# Mutating a minibinder against a Dibbivirus tail assembly chaperone

A tryptophan, bulky yet able to donate a hydrogen bond, lies among the largely nonpolar helices that form the binding site on this Dibbivirus tail assembly chaperone. The starting design was a three-helix minibinder of 89 residues.

Target sequence: MNLHTFVIGEGETEKEYQMIQLDAFKANMYLLKLKGKIGKALSGGLDSEASNLMSLIDEKTIEEIIFPLMRDCALTCTSDKTKLDGKEGMNKIFTAETLDDFYLVAWEVVKFNFGPFISKMAKNLFGLELTEVSRLMKEKMKEVGKSGFATISTQNTGSGVQ

Starting binder sequence: MSVRAAIFRLVSNFFLLSIFLPGEDIDSGDILSSGITKERLKSIIKALKKEARSMYEELKKTSPPKEVEFFKEVYDVIMKAYDHGEKKL

Co-folded model of the target and the binder:
């Protein structure tokens, strides 16, 4: 009942994950850590690197905030029967070609634990439902994958007709 | 940058900004988590819009038109949201 199940990836790279929502104390602790990290970077001004907020999520942030958050949620890739709570799990589940799926998983964890808070802000300021944006992102990323496969298949088969 | 990566980056920037800001009313001009003013927030939104436009222009040059259409569907939603936020601030 407290279990959240979700799927990330496309076709043969598709994998299922499960996690448990944080208790209130830990959720507040991680939310404050994330807000602090983002706020500190934004206070330093915006150059081209800071205008991509994802660039603020460096290796140290992953090790000190993201992995502990995933561990406390008991995040597991059920497809690989592997806990995603550190470098070992990350390296077992993802490759260089699917690395962006790791970040999609991280976003599901953030959304599940902090979604009501984030959704209220997105609705109030931006006039937008976070769940709709997340759904649209996943849908269009999937459609891009299909389009790329069809294009490559048509151009590169060559059939040897030369 | 692939179109798939560009879509992810576009939405993730929006989510990270949304995490930073409070879930409550912003009309007071008092942003709890950082002390950032409404004017500073408008500047951040403008920078994120500039980055999004830059990605769109680059993808139009480098990516198949059908894939660029999928990016644009997300882009239009996010840019409209940023416009709404700028007006409300």
């Amino acid at each position: 009942m407290n279990l959240h199940t979700f799927v990330i990836g496309e076709g043969e790279t598709e994998k299922e994950y499960q996690m448990i929502q944080l208790d209130a104390f830990k959720a507040n602790m991680y939310l404050l850590k994330l807000k602090g990290k983002i706020g500190k970077a934004l206070s330093g001004g915006l150059d081209s690197e800071a205008s991509n907020l994802m660039s603020l999520i460096d290796e140290k942030t992953i090790e000190e905030i993201i992995f502990p958050l995933m561990r406390d949620c008991a995040l597991t890739c059920t497809s690989d029967k592997t806990k995603l709570d550190g470098k070992e799990g990350m390296n077992k589940i993802f490759t260089a070609e699917t690395l962006d799926d790791f970040y999609l998983v991280a976003w599901e964890v953030v959304k599940f634990n902090f979604g009501p808070f984030i959704s209220k802000m997105a609705k109030n300021l931006f006039g937008l439902e976070l769940t709709e944006v997340s759904r649209l992102m996943k849908e269009k990323m999937k459609e891009v994958g299909k389009s790329g496969f069809a294009t490559i298949s048509t151009q590169n088969t060559g059939s040897g007709v030369q | 940058m692939s179109v798939r990566a560009a879509i992810f980056r576009l939405v993730s920037n929006f989510f990270l900004l949304s995490i930073f800001l409070p879930g409550e009313d912003i009309d007071s001009g008092d942003i709890l988590s950082s002390g950032i003013t409404k004017e500073r927030l408008k500047s951040i939104i403008k920078a994120l819009k500039k980055e999004a436009r830059s990605m769109y222009e680059e993808l139009k040059k480098t990516s198949p038109p059908k894939e660029v259409e999928f990016f644009k569907e997300v882009y239009d939603v996010i840019m409209k949201a940023y416009d709404h936020g700028e007006k409300k601030l």

The binder's helix 1 ran past that tryptophan, the target's W107. Helix 2 lay near the target's L42 and L53, and helix 3 followed the target from N124 to V144. Each trial mutated the best design so far and was compared with it. All structures and outcomes here come from a structural model and remain plausible but untested predictions.

## Trial 1: E51I

The binder's E51, in helix 2, only grazed the target's S51. The predicted effect of replacing it with isoleucine was neutral, and the mutation was not kept. Isoleucine rested against the serine, but the binder's R9 and N13 each lost a hydrogen bond. A small polar partner probably offered little to a hydrophobic side chain.

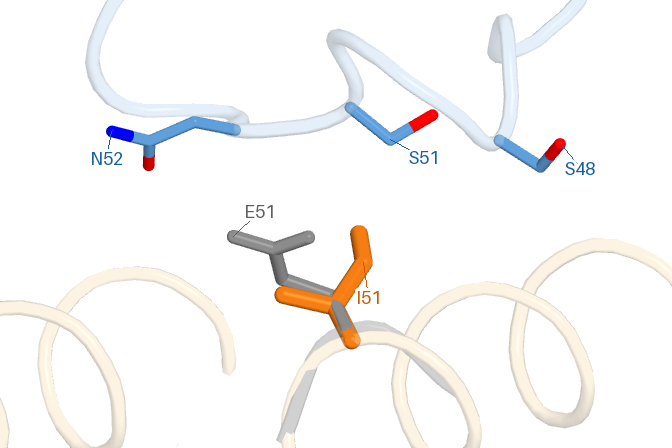
E51I beside the target's S48, S51 and N52, with the old side chain gray, the new one orange and target residues blue. In every panel, a dashed line is a polar contact in that particular model; the discussion ignores those that don't recur across predictions.

## Trial 2: F14G/I19V/I26E

In helix 1, the binder's F14 touched the target's F126, L128 and V133, while I19 met I38, W107, V110 and I118. The binder's loop residue I26 lay against M121 and L125. Together the mutations were computed to be strongly unfavorable, and they were discarded.

Glycine only brushed the target's F126, valine reached just K35 and I118, and glutamate found no lasting partner. Lost hydrophobic burial was the likely cause, perhaps compounded by glycine's tendency to weaken helices, though no single mutation could be blamed.

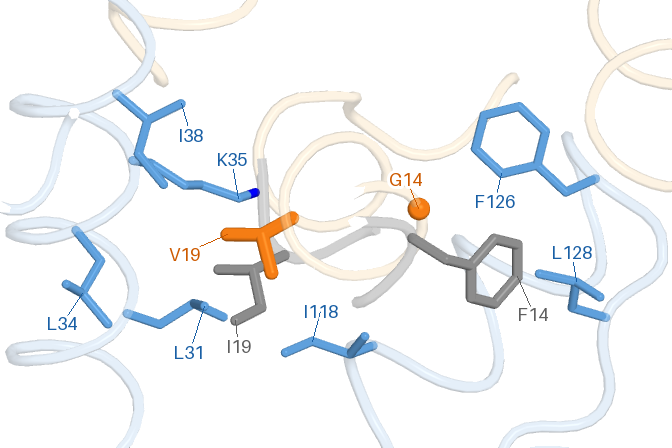
I19V and F14G with the target's K35, I38, I118, F126 and L128.

## Trial 3: S18V/F70A/H84N

The binder's S18, in helix 1, sat loosely beside the target's I118, A122 and F126. In helix 3, F70 covered the target's K140, E143 and V144, and H84 touched F126 while hydrogen bonding to the L125 backbone. The predicted effect was positive, and this became the best design so far.

Valine fitted against all of the serine's neighbors. Alanine retained only the target's K140, and asparagine moved the hydrogen bond to the F126 backbone. Filling a nonpolar hollow with valine plausibly helped, but the mutations were not tested separately.

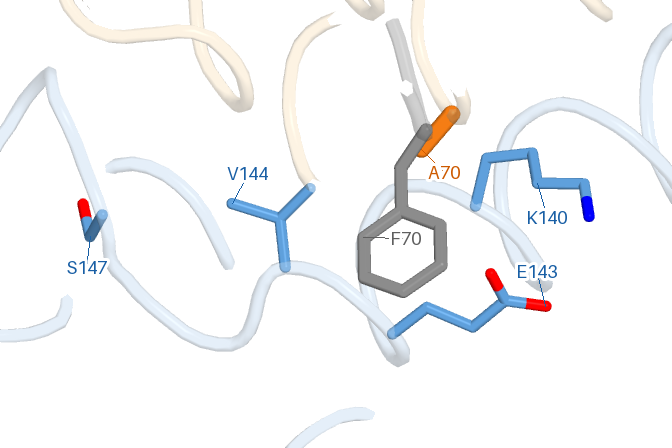
F70A opposite the target's K140, E143 and V144.

## Trial 4: I31V

The binder's I31, in a loop, had no persistent contact with the target. Shortening it to valine made no appreciable predicted difference, so isoleucine stayed. Valine also had no partner, consistent with a position outside the interface.

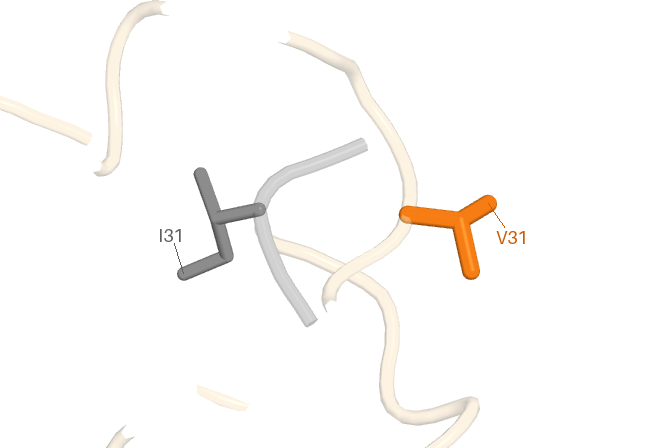
I31V, with the old binder laid onto the new pose and no target residue close enough to draw.

## Trial 5: V3A/A5Y/L17W

Along the binder's helix 1, V3 touched the target's V144, A5 had no regular partner, and L17 leaned on the target's F126. This combination was computed to be unfavorable and was dropped.

Each new side chain had the same partners as the old, but the binder's I45 lost the target's F126, L89 lost L125, and F20 lost a backbone hydrogen bond to K35. Tryptophan may have crowded its neighbors, although its effect was not isolated.

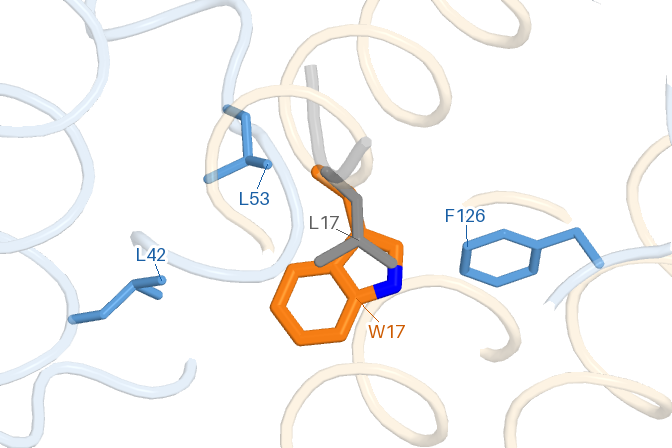
L17W with the target's L42, L53 and F126.

## Trial 6: I36F/E51D/A70D

At this stage the binder's loop residue I36 made no consistent contact, E51 rested on the target's S51, and A70 touched the target's K140. The set had a negative predicted effect and was not retained.

Phenylalanine reached the target's L42, D51 stayed against the serine, and D70 gained V144 and a salt bridge to K140. The binder's I45 lost the target's F126, but the contacts offered no clear explanation. Aspartate favors helices less than alanine or glutamate does, which may have mattered.

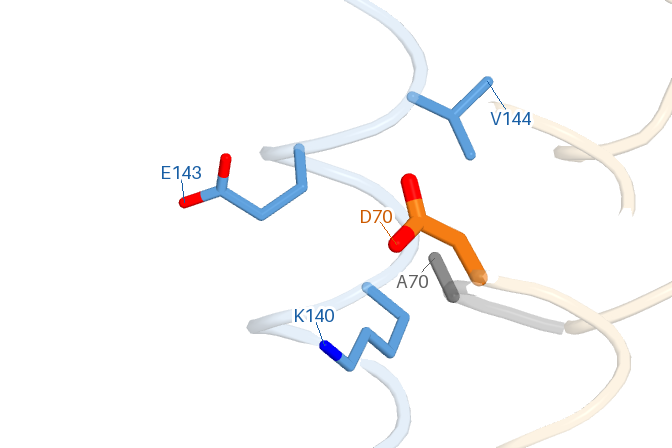
A70D facing the target's K140, E143 and V144.

## Trial 7: V11R

The binder's V11, midway along helix 1, nestled against the target's V133 and M137. Arginine here was computed to be unfavorable, so valine remained.

The longer side chain kept the target's M137 and traded V133 for L104, bringing its positive charge close to K111. Repulsion from that lysine and the cost of placing a charge among nonpolar residues were the likely penalties.

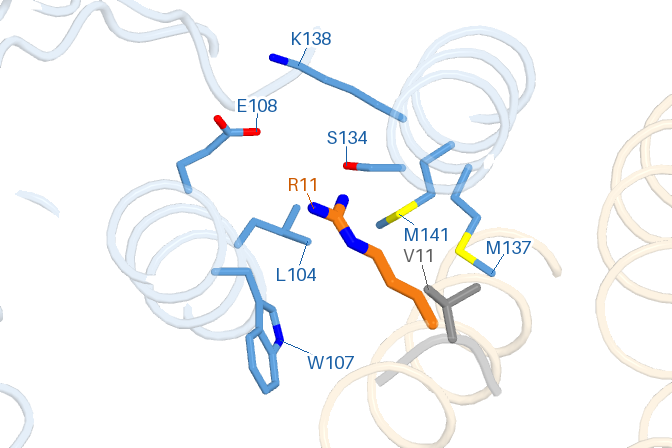
V11R among the target's L104, W107, M137 and M141.

## Trial 8: P22A

The binder's P22, in the loop just after helix 1, lightly touched the target's K35 and M121. For alanine the predicted effect was positive, and the mutation entered the best design so far.

The backbone of A22 hydrogen bonded to the target's K35, while the binder's I19 and L21 gave up their bonds to it. Both A22 and I19 gained contact with the target's I118. Removing proline's rigid ring may have let the end of the helix settle more comfortably.

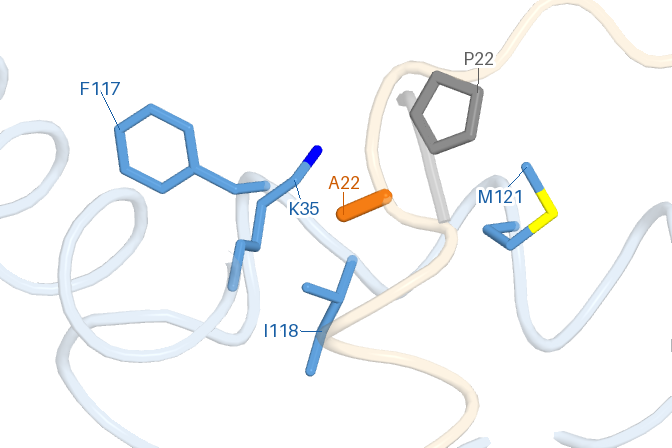
P22A near the target's K35, F117, I118 and M121.

## Trial 9: A70N

The binder's A70, in helix 3, still touched only the target's K140. Asparagine was computed to be neutral and was not adopted. It additionally reached the target's V144, but a polar amide probably gained little from meeting a valine.

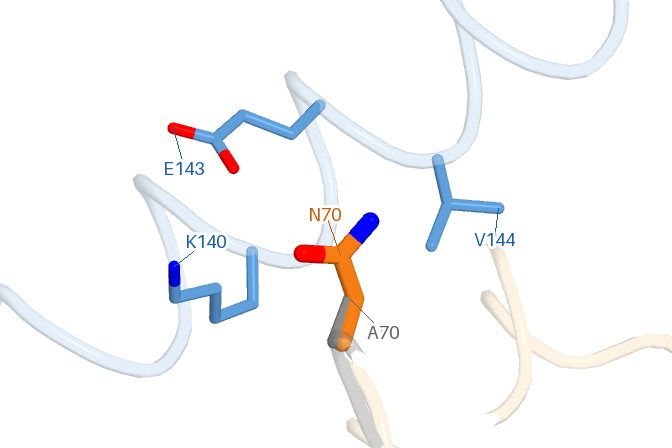
A70N alongside the target's K140, E143 and V144.

## Trial 10: F8L

The binder's F8, in helix 1, was surrounded by the target's M54, Y103, L104, W107, M137 and M141. The change to leucine was computed to be favorable and was carried forward.

Leucine kept the target's M54, Y103 and M141, added D100, and relinquished the others. Farther along, the binder's F15 regained the target's S134. These contacts did not fully explain the gain, but a smaller, still hydrophobic side chain may have eased a tight fit.

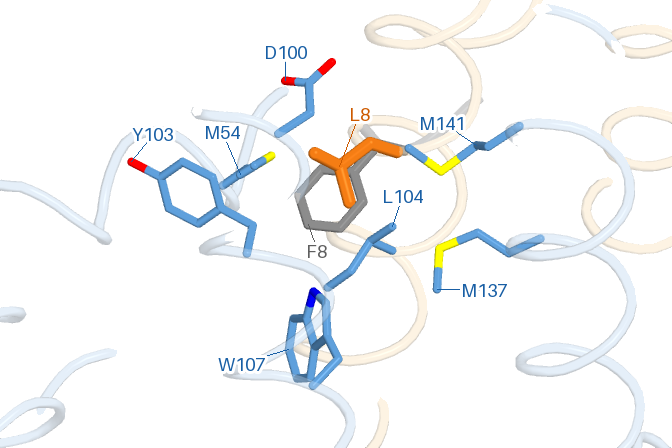
F8L amid the target's M54, D100, Y103, W107 and M141.

## Trial 11: F20W

Near the end of helix 1, the binder's F20 lay over the target's I38, G39 and L42, with a backbone hydrogen bond to K35. The predicted effect of tryptophan was negligible, and phenylalanine stayed. All those interactions persisted, suggesting that the smaller ring already covered the useful surface.

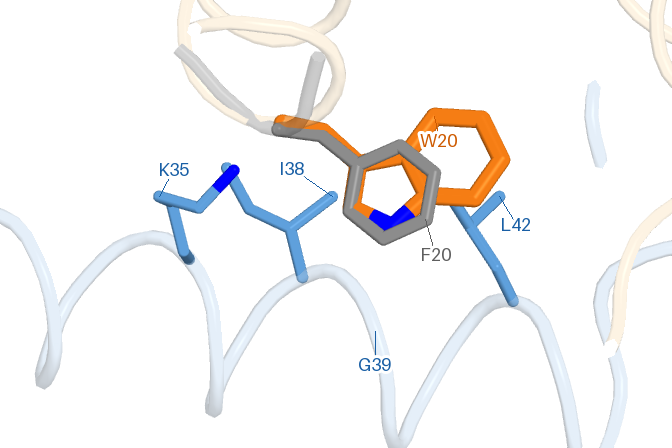
F20W with the target's K35, I38, G39 and L42.

## Trial 12: A47N

The binder's A47, in helix 2, touched the target's S51. Asparagine proved neutral in the computation and was set aside. It met the same serine without forming a hydrogen bond, so its amide apparently added nothing.

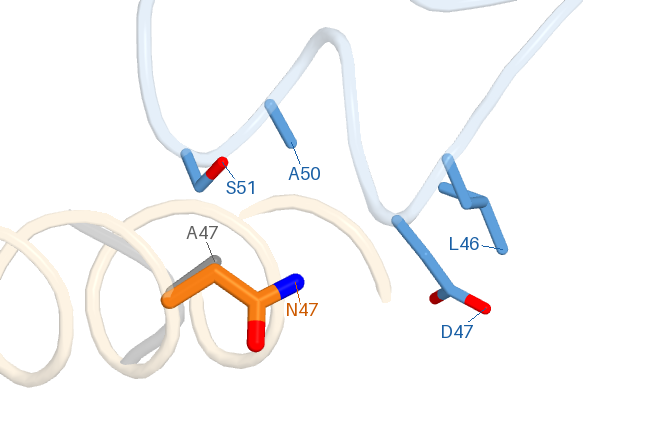
A47N next to the target's L46, D47, A50 and S51.

## Trial 13: V18L

The binder's V18 occupied the space bounded by the target's I118, M121, A122 and F126. Leucine left the prediction essentially unchanged and was not kept. Both it and the binder's A22 lost the target's I118, while I19 picked up L34. One hydrophobic arrangement seemed to replace another of similar worth.

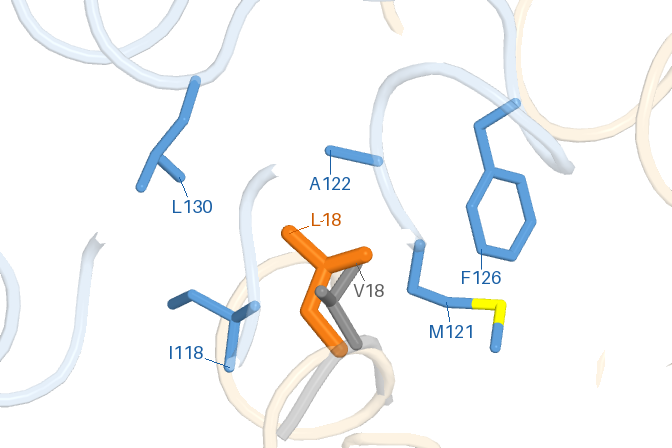
V18L among the target's I118, M121, A122 and F126.

## Trial 14: S12I/L16K/G85Q

In helix 1, the binder's S12 touched the target's M54 and hydrogen bonded to W107, while L16 sat among I38, L53, M54, I57 and W107. The binder's G85, in helix 3, skimmed L125 and F126. The predicted effect was strongly negative, and the set was rejected.

Isoleucine lost both of serine's partners and met the target's L56 instead. Lysine kept I38 and L53 and hydrogen bonded to the target backbone at L53, S55 and L56, but lost M54, I57 and W107. Glutamine settled against L125 and F126. Disrupting the fit around W107 and putting a charge in a hydrophobic pocket probably outweighed these gains, though each mutation's share was unknown.

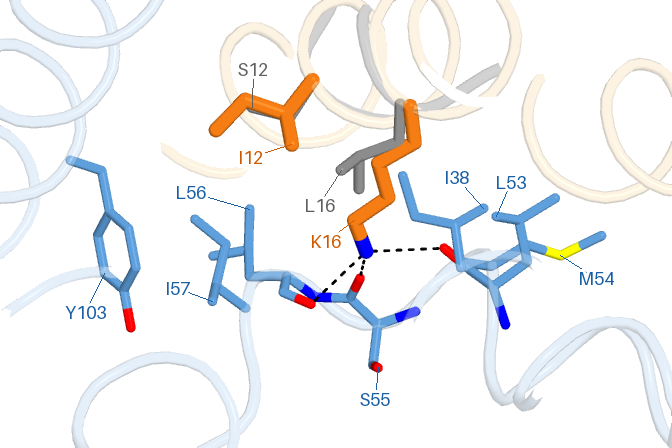
L16K and S12I with the target's I38, L53, M54, L56 and I57.

## Trial 15: E73K

The binder's E73, in helix 3, formed a salt bridge with the target's K140. Reversing the charge was computed to be neutral, and glutamate remained. The new lysine still touched K140 without the bridge, suggesting that this ion pair contributed little, as is common where water competes.

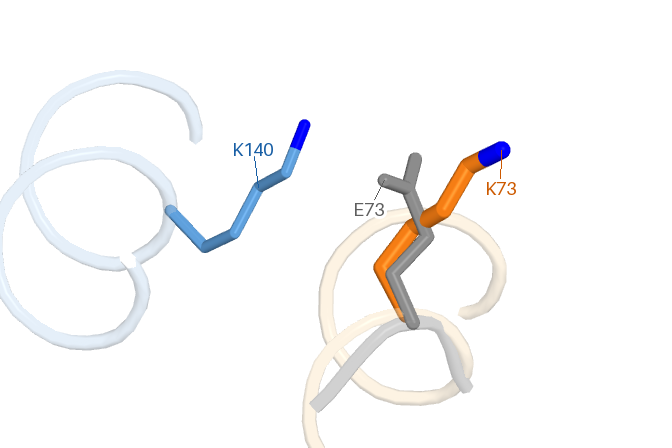
E73K beside the target's K140.

## Trial 16: V18M

The binder's V18, still against the target's I118, M121, A122 and F126, was changed to methionine. The predicted effect was neutral, so valine stayed. Like leucine, methionine lost the target's I118 and kept the rest, while the binder's I19, A22 and I45 gained L34, L31 and F126, respectively. The hollow appeared to accept several nonpolar shapes.

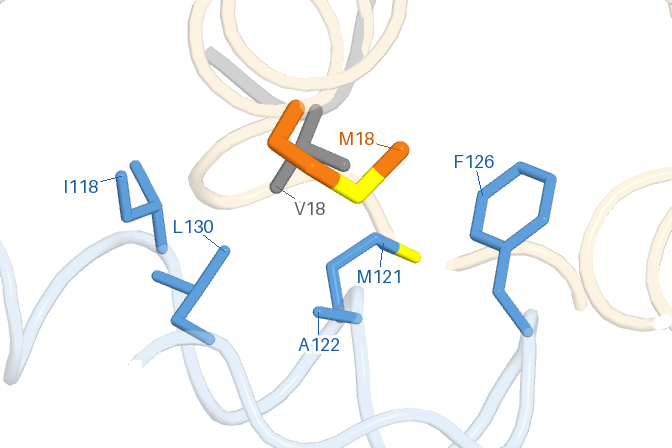
V18M with the target's I118, M121, A122 and F126.

## The final design

The best design overall came from trial 10 and carried F8L/S18V/P22A/F70A/H84N. It was computed to be far more favorable than the start, with a confidently predicted interface.

Final binder sequence: MSVRAAILRLVSNFFLLVIFLAGEDIDSGDILSSGITKERLKSIIKALKKEARSMYEELKKTSPPKEVEAFKEVYDVIMKAYDNGEKKL

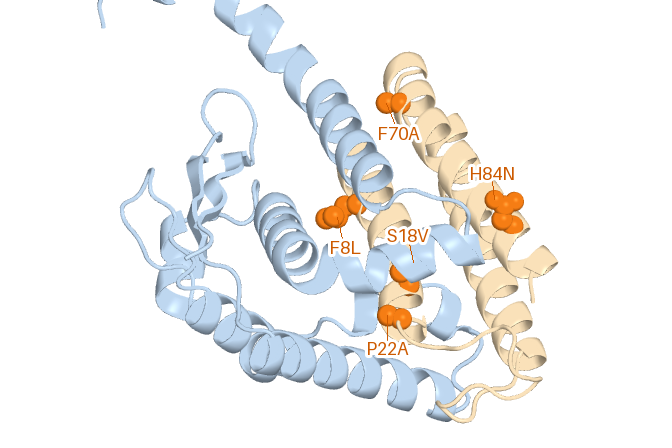
The final complex, with the target pale blue, the binder pale orange and side chains that differ from the start as orange spheres.

## What this target wants from a binder

The predictions favored a largely hydrophobic helix 1 as the core of the interface. Binder position 8 preferred leucine to phenylalanine, and position 11 preferred valine to arginine. Position 18 accepted valine, leucine or methionine, and position 20 either phenylalanine or tryptophan. Just beyond the helix, alanine was favored over proline at position 22.

The best model also kept the binder's F15, L16 and I19 around the target's W107, a small hydrogen-bonding S12 beside it, and F14 against the target's F126. Of these, F15 was never mutated and the others changed only in groups, so their individual importance remained an inference. Polar anchors, also untested, included the binder's R4, paired with the target's E10, D100 and D101, and N13, bonded to the target backbone at L53 and M54.

Binder positions 31, 47, 51, 70 and 73 tolerated the single mutations tried but gained nothing from them. The predictions argued against introducing charge into the nonpolar face of helix 1, especially positive charge near the target's K111, and against trimming several hydrophobic side chains at once. They favored a comfortable nonpolar fit over extra bulk or added peripheral contacts.